Varying a nanobody against an S4 domain protein

The target is an RNA-binding S4 domain-containing protein from Hyphomicrobiales: MNSGENRQRLDKWLWHARIIKTRTGAAQFIIQGHVRVNSKRVEQSAKPVGAGDVLTIAFHNRVVVLEVLACADRRGPYAEATKLYRLIEGRLGPSLETPESPD

The starting nanobody, numbered sequentially along its chain: EVQLVESGGGLVQPGGSLRLSCAASDYTSSIFGMGWYRQAPGKGREFVAAISRRGNTAYADSVKGRFTISRDNSKNTVYLQMNSLRAEDTAVYYCAAYSWDKGFKTYWGQGTQVTVSS

Backbone model:
Amino acid sequence: MNSGENRQRLDKWLWHARIIKTRTGAAQFIIQGHVRVNSKRVEQSAKPVGAGDVLTIAFHNRVVVLEVLACADRRGPYAEATKLYRLIEGRLGPSLETPESPD
Amino acid sequence: EVQLVESGGGLVQPGGSLRLSCAASDYTSSIFGMGWYRQAPGKGREFVAAISRRGNTAYADSVKGRFTISRDNSKNTVYLQMNSLRAEDTAVYYCAAYSWDKGFKTYWGQGTQVTVSS
């Protein structure tokens, strides 16, 4: 991984890790209150996150818990993206849960 | 139950400006933020801008630099300042409020029409 970065904006990280389809969608998701960092709900899409942070992500019908392992410098293919985190609980589903339009 | 009333829409020439307002009644501590969406005829509703309780904002790429979301100090009213309007901004604009009372829920206003035309 060629990031070299200790921390990265939460919206960018979610997009790089392929958790959310678009960076704008990630920002919207955060502002809506869907994401906690280390158990605290985050409202700032620019909140820095890095290795060791635990994210709780409340999708429409399920909750996913993951640990950030690294920050990437680009949105690479799935094989690179899945190395950026360790899934602790729940399952990452299809992109149908993208928050670009609320229900 | 939160009720939202939008105002400020209208007809404007390209390059013009409008300011939309959304007044929220029955505001509760379960509201985590508010936002604006828009829907053009024949298209799905799309995100425009959002503001959190603490004032953090997010914008759709298509409006960055032209639109500004803000709120009054009471946190009961949000605004959308729309500058440098273009024909593609023509849509019904909807106010939204985000709630986590019993899971995630979005409350919607009735919408206000914005038409950008010569």

All structures and binding effects described here were computed, not measured.

With F32L, I51G, R54M and Y59H, the predicted interface was far worse than that of the starting design, the first incumbent. The binder's F32 had rested against target R41, and its R54 had packed on target E43 and made a backbone hydrogen bond with it. The variant had no reliable pose. Losing an aromatic ring and a positive charge beside a glutamate may have contributed.

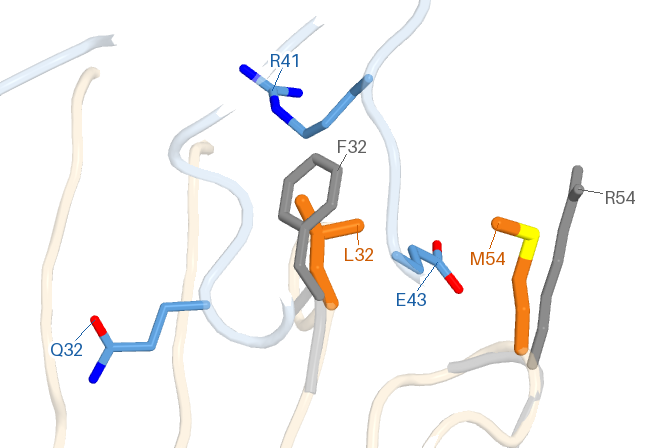
F32L and R54M near target Q32, R41 and E43, overlaid on the earlier pose, with old side chains gray, new ones orange and target residues blue. Dashes in these pictures mark polar contacts in a single prediction; the text goes by what most predictions agree on, which may be fewer bonds.

According to the prediction, the F32L, S52H and Y59N variant bound far worse than the incumbent. In CDR2, the binder's small S52 had hydrogen-bonded to target E43, and a histidine ring may have crowded that spot. With no settled pose, this could not be separated from the other changes.

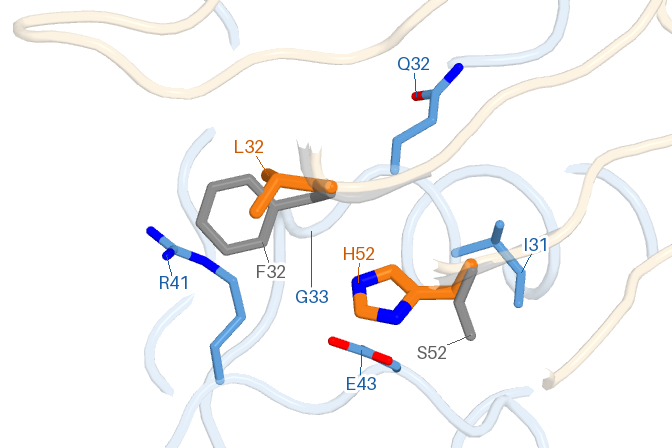
S52H and F32L near target I31, Q32, R41 and E43, overlaid on the earlier pose.

R54E, N56Y and Y98R were predicted to reduce affinity relative to the incumbent. The original residues had lain against target E43, Q44 and Q32. The new placement was uncertain, but a glutamate at binder position 54 could have repelled target E43.

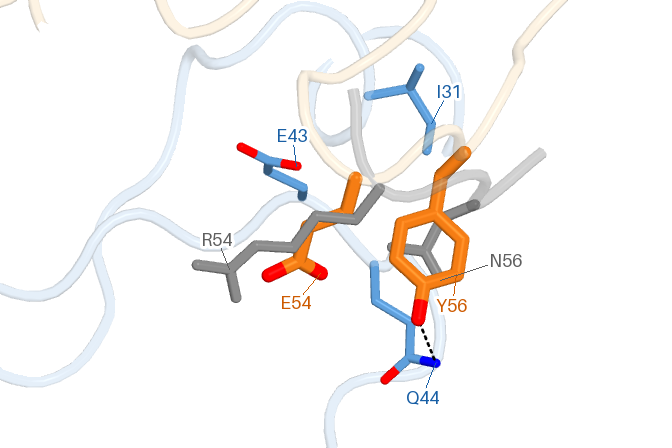
N56Y and R54E with target I31, E43 and Q44.

Carrying S52N, R54I, N56E and W100H, the binder improved in predicted binding and became the incumbent. Where serine had bonded only to target E43, N52 hydrogen-bonded to the backbone of both I31 and E43, a bridge well suited to an amide. The binder's I54 lay against target E43 and Q44, and its E56 against I31 and Q44.

In CDR3, H100 kept tryptophan's hydrogen bond to the target's Q32 backbone and added bonds to the G33 backbone and R41, while giving up contact with H34 and A58. The richer polar network plausibly helped, though no single change could be credited.

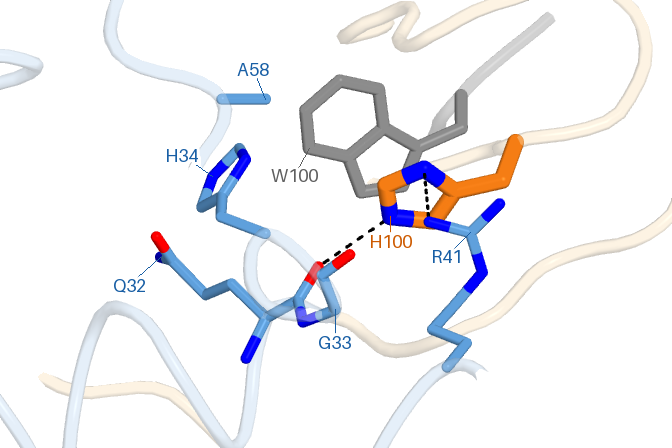
W100H with target Q32, G33, H34 and R41.

The predicted call for F32N and A50L was a gain, and both were carried forward. In the incumbent, the binder's CDR1 residue F32 had touched target Q32, G33, R41 and E43, whereas asparagine only grazed E43. Meanwhile, L50 packed against target I31 and Q32, which alanine had hardly reached, and binder Y98 gained a hydrogen bond to the I31 backbone. Leucine may have filled a gap, making the phenylalanine's contacts dispensable.

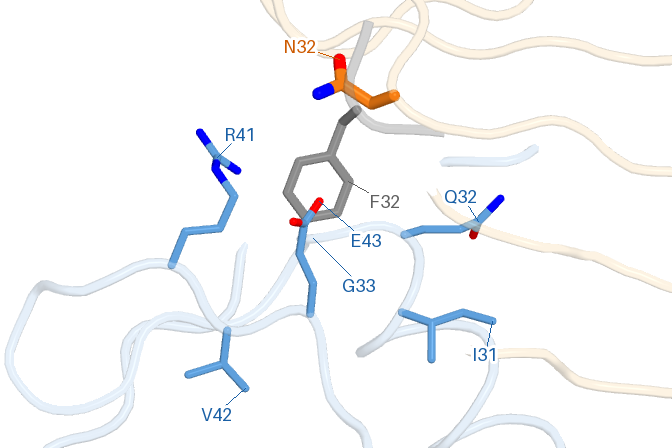
F32N with target Q32, G33, R41 and E43.

For L50Y, I54T and A58S, the modelled interface was far worse than the incumbent's, and no dependable pose emerged. Tyrosine may have been too large for leucine's place against target I31 and Q32. The other changes put hydroxyls where nonpolar side chains had met target E43, Q44 and Q28.

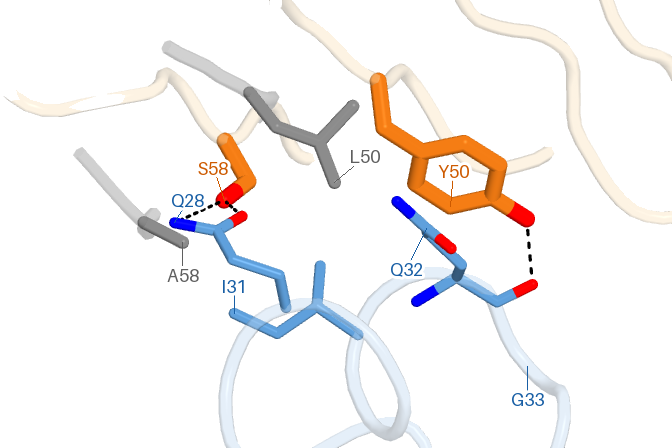
L50Y and A58S with target Q28, I31 and Q32.

The N52H, E56H, Y98F and H100Q variant was predicted to bind far worse than the incumbent. It altered three binder residues that had hydrogen-bonded to the target backbone, at I31, Q32 and E43, and phenylalanine lacked tyrosine's hydroxyl altogether. Disrupting these bonds was a plausible cause, but the variant could not be placed reliably.

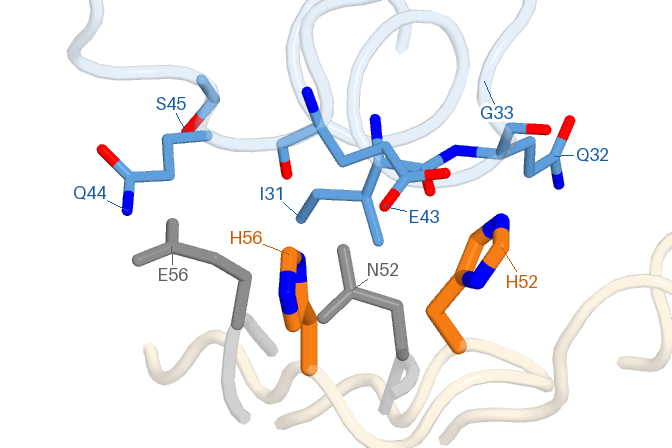
N52H and E56H with target I31, E43, Q44 and S45.

Compared with the incumbent, E56S and F104N were expected to reduce affinity sharply. The binder's S56 still touched target I31 and gained a hydrogen bond to the E43 backbone, but lost Q44. Its N104 met target H34, as phenylalanine had. The smaller side chains probably buried less surface, although the contacts did not explain so large a drop.

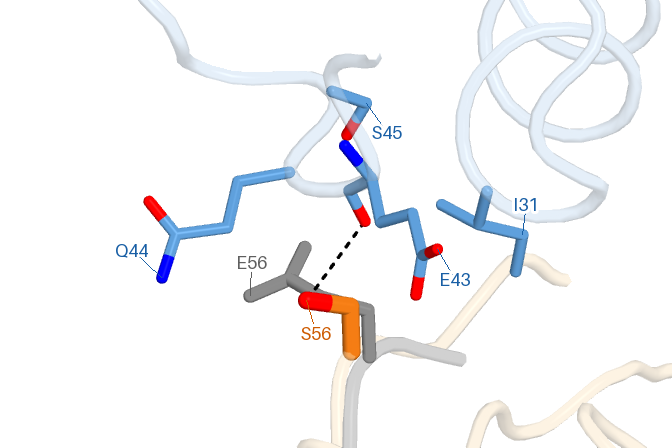
E56S with target I31, E43, Q44 and S45.

With N52S, H100W and K102R, the binder was severely impaired in predicted binding and had no clear pose. Its K102 had made no steady target contact, so suspicion fell on the two reversions. Serine and tryptophan had served in the starting design, but here they displaced the asparagine bridging target I31 and E43 and the histidine lying against G33 and R41.

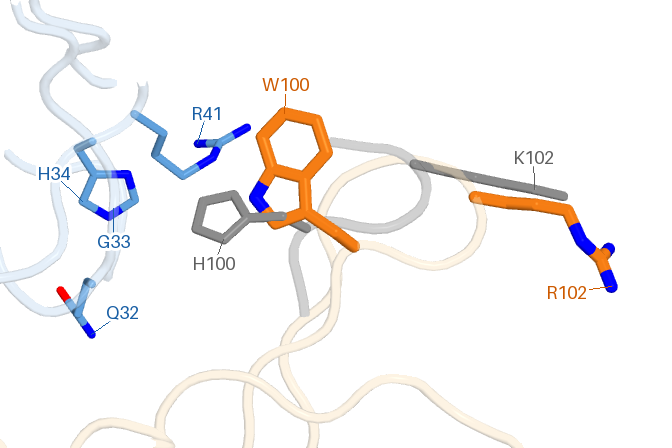
H100W and K102R with target Q32, G33, H34 and R41, overlaid on the earlier pose.

The computed verdict on N52S, E56Y, T57V and Y98F was a large loss. The variant removed the amide and hydroxyl from two binder residues that had bonded to the target's I31 backbone, and brought a bulky ring to the site beside Q44. Without a trustworthy pose, their separate effects stayed unknown.

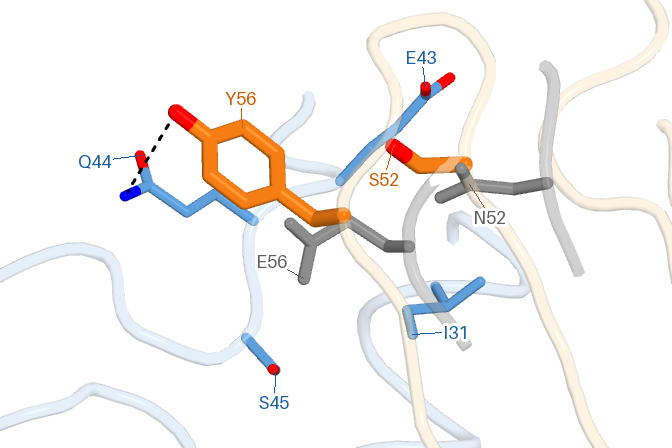
E56Y and N52S with target I31, E43, Q44 and S45.

A58V, Y59T and Y98W gave a better predicted interface, and this variant became the incumbent. The binder's A58 had touched only target Q28, while valine reached A27, Q28 and I31, a patch of helix suited to a compact hydrophobic group. Binder W98 stayed against target Q32 without tyrosine's backbone bond, L50 traded I31 for Q28, and position 59 still only brushed T24. Valine's broader packing was the most visible explanation, though it was not tested alone.

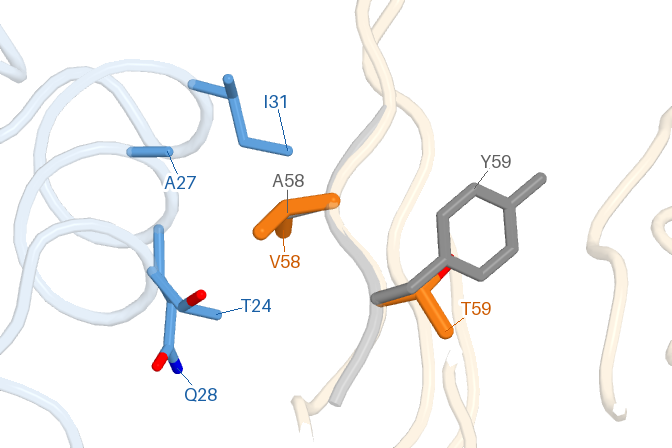
A58V and Y59T with target T24, A27, Q28 and I31.

According to the prediction, N52G, T57A, V58A and H100Q made binding far worse than the incumbent's. No pose was convincing. Glycine left no side chain to bridge target I31 and E43, alanine offered less to the helix, and glutamine may not have reproduced histidine's bonds to target Q32 and R41.

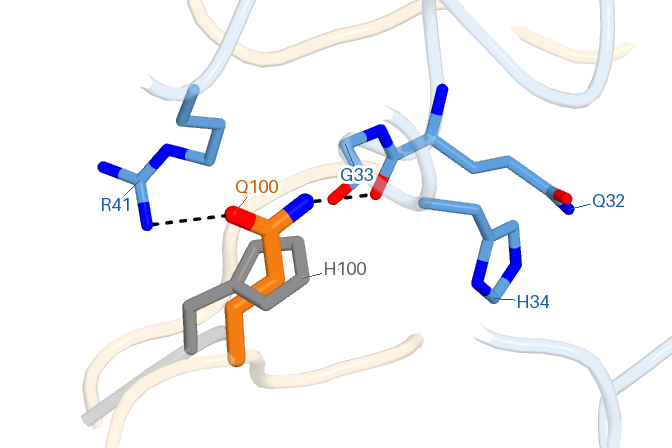
H100Q with target Q32, G33, H34 and R41.

W98M and H100I were predicted to lower affinity greatly against the incumbent. The binder's M98 scarcely reached target Q32, where tryptophan had packed. Its I100 still touched target R41, but a hydrocarbon side chain could not replace histidine's hydrogen bonding, and the bonds to R41 and the Q32 backbone disappeared. Binder N32 gained backbone bonds to target I31 and Q32, apparently too little to compensate.

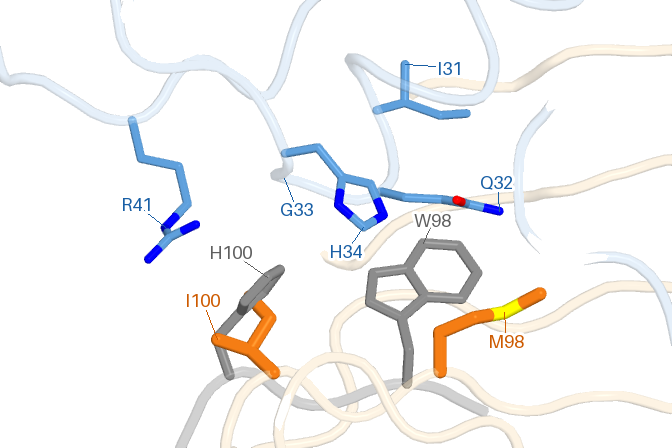
H100I and W98M with target Q32, G33 and R41.

Carrying N52W, I54E, V58T and F104K, the binder fell far behind the incumbent in predicted binding. Its pose was unresolved, but several clashes of chemistry were possible: a large ring in asparagine's place, an acid beside target E43, and a hydroxyl against the helix at A27 and I31. The binder also lost the phenyl ring that had met target H34 and E100.

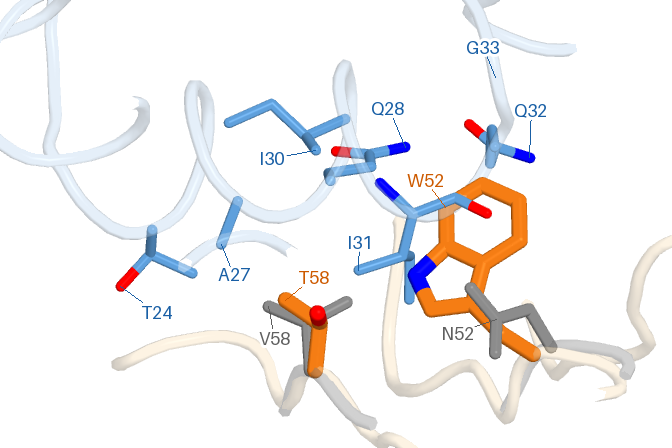
N52W and V58T near target A27, Q28 and I31, overlaid on the earlier pose.

The predicted call for N52S, V58A and W98R was a heavy loss, with no credible pose. Each change restored or introduced a different shape at a contact site. Serine and alanine shortened the binder's reach toward target I31, while flexible, charged arginine may have been a poor substitute for a flat ring against target Q32.

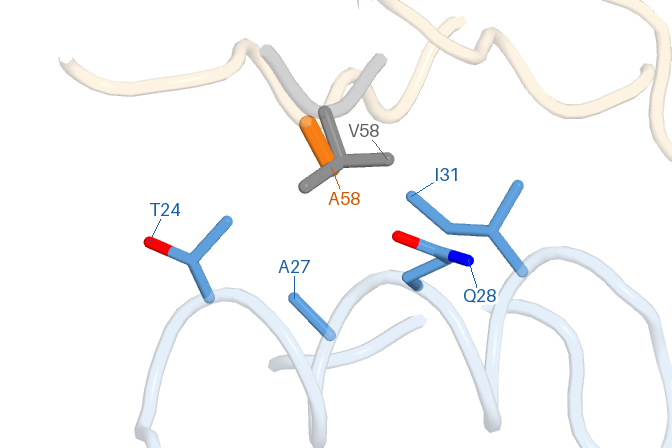
V58A with target T24, A27, Q28 and I31.

The modelled interface for E56I and T57R was worse than the incumbent's. By now the binder's E56 was hydrogen-bonding to target S45 as well as packing on I31 and Q44. Isoleucine kept the packing but could not make the bond, which may account for the decline. Binder T57 had only grazed target I31, and arginine found no steady partner.

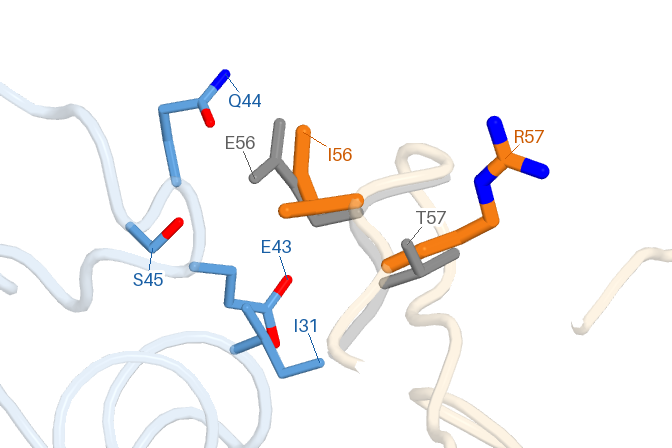
E56I and T57R with target I31, Q44 and S45.

The I54L, E56I and F104L variant was predicted to bind far worse than the incumbent. The binder's L54 kept isoleucine's contacts with target E43 and Q44, but I56 again lacked the S45 bond, and L104 held target H34 while losing E100. Binder H100 also lost its G33 contact and R41 hydrogen bond, suggesting that even conservative changes could unsettle other parts of the interface.

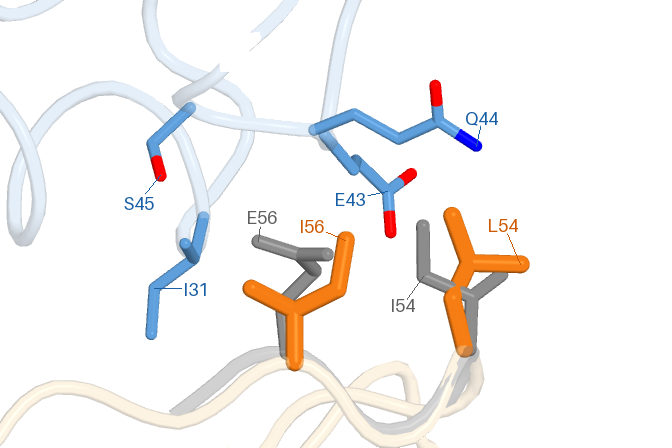
E56I and I54L with target I31, E43, Q44 and S45.

N52F, E56N and V58K were expected to weaken affinity drastically relative to the incumbent, and left the pose in doubt. Phenylalanine's ring could not form asparagine's bonds to the target backbone, and N56 may have fallen short of target S45. Lysine brought a long, charged chain to where valine had fitted against target A27, Q28 and I31.

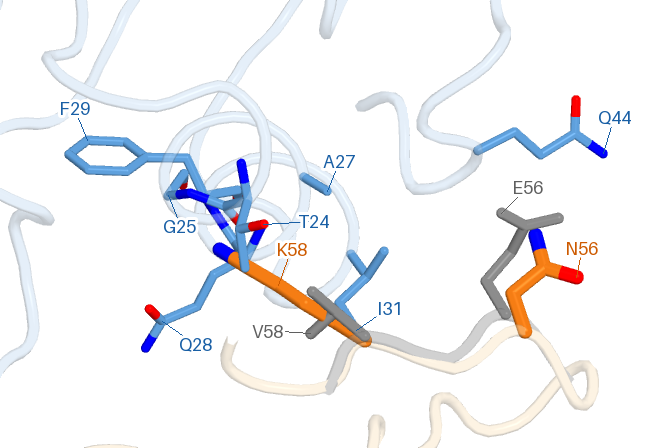
E56N and V58K near target A27, Q28, I31 and Q44, overlaid on the earlier pose.

With N32K, N52W, I54L and F104N, predicted binding was badly impaired, and the binder had no firm placement. Its N32 had made little contact and I54L was a modest change. The likelier causes were tryptophan replacing the bridge between target I31 and E43, and the loss of the ring against target H34 and E100.

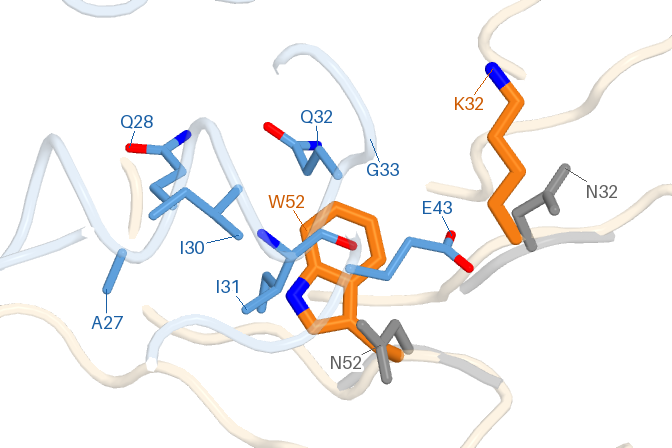
N52W and N32K near target I31, Q32 and E43, overlaid on the earlier pose.

The best design overall carried F32N, A50L, S52N, R54I, N56E, A58V, Y59T, Y98W and W100H. It had a confidently modelled interface and was predicted to bind far better than the start.

Its sequence: EVQLVESGGGLVQPGGSLRLSCAASDYTSSINGMGWYRQAPGKGREFVALINRIGETVTADSVKGRFTISRDNSKNTVYLQMNSLRAEDTAVYYCAAWSHDKGFKTYWGQGTQVTVSS

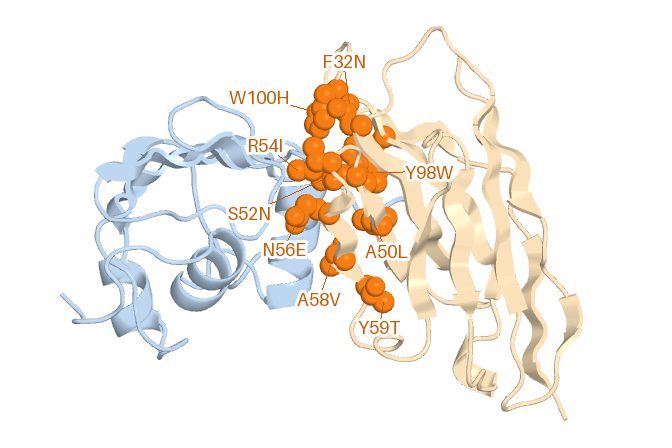
The final complex, with the target pale blue, the binder pale orange and side chains that differ from the start as orange spheres.

For this target, the predictions favor moderate-sized hydrophobic side chains against the helix bearing A27, Q28, I31 and Q32, supplied by binder L50 and V58, with an aromatic W98 against Q32. Along the neighboring loops they favor well-placed polar groups: binder N52 bridging the target's I31 and E43 backbone, H100 bonding to the Q32 backbone and R41, and E56 reaching S45. Binder I54 covers target E43 and Q44, and F104 covers H34 and E100. The unchanged framework contributes too, with Y37 bonding to target Q32, F47 packing on T24 and Q28, D61 bonding to T24, and R45 and W108 meeting P102.

The predictions argue against bulky rings at binder positions 50 and 52, an acid at 54, polar or charged groups at 58, and giving up the aromatic rings at 98 and 104. Once N52, E56 and H100 were in place, every variant that replaced one of them fared worse. Because changes always came in groups, these preferences are inferences from combinations, and they remain untested by experiment.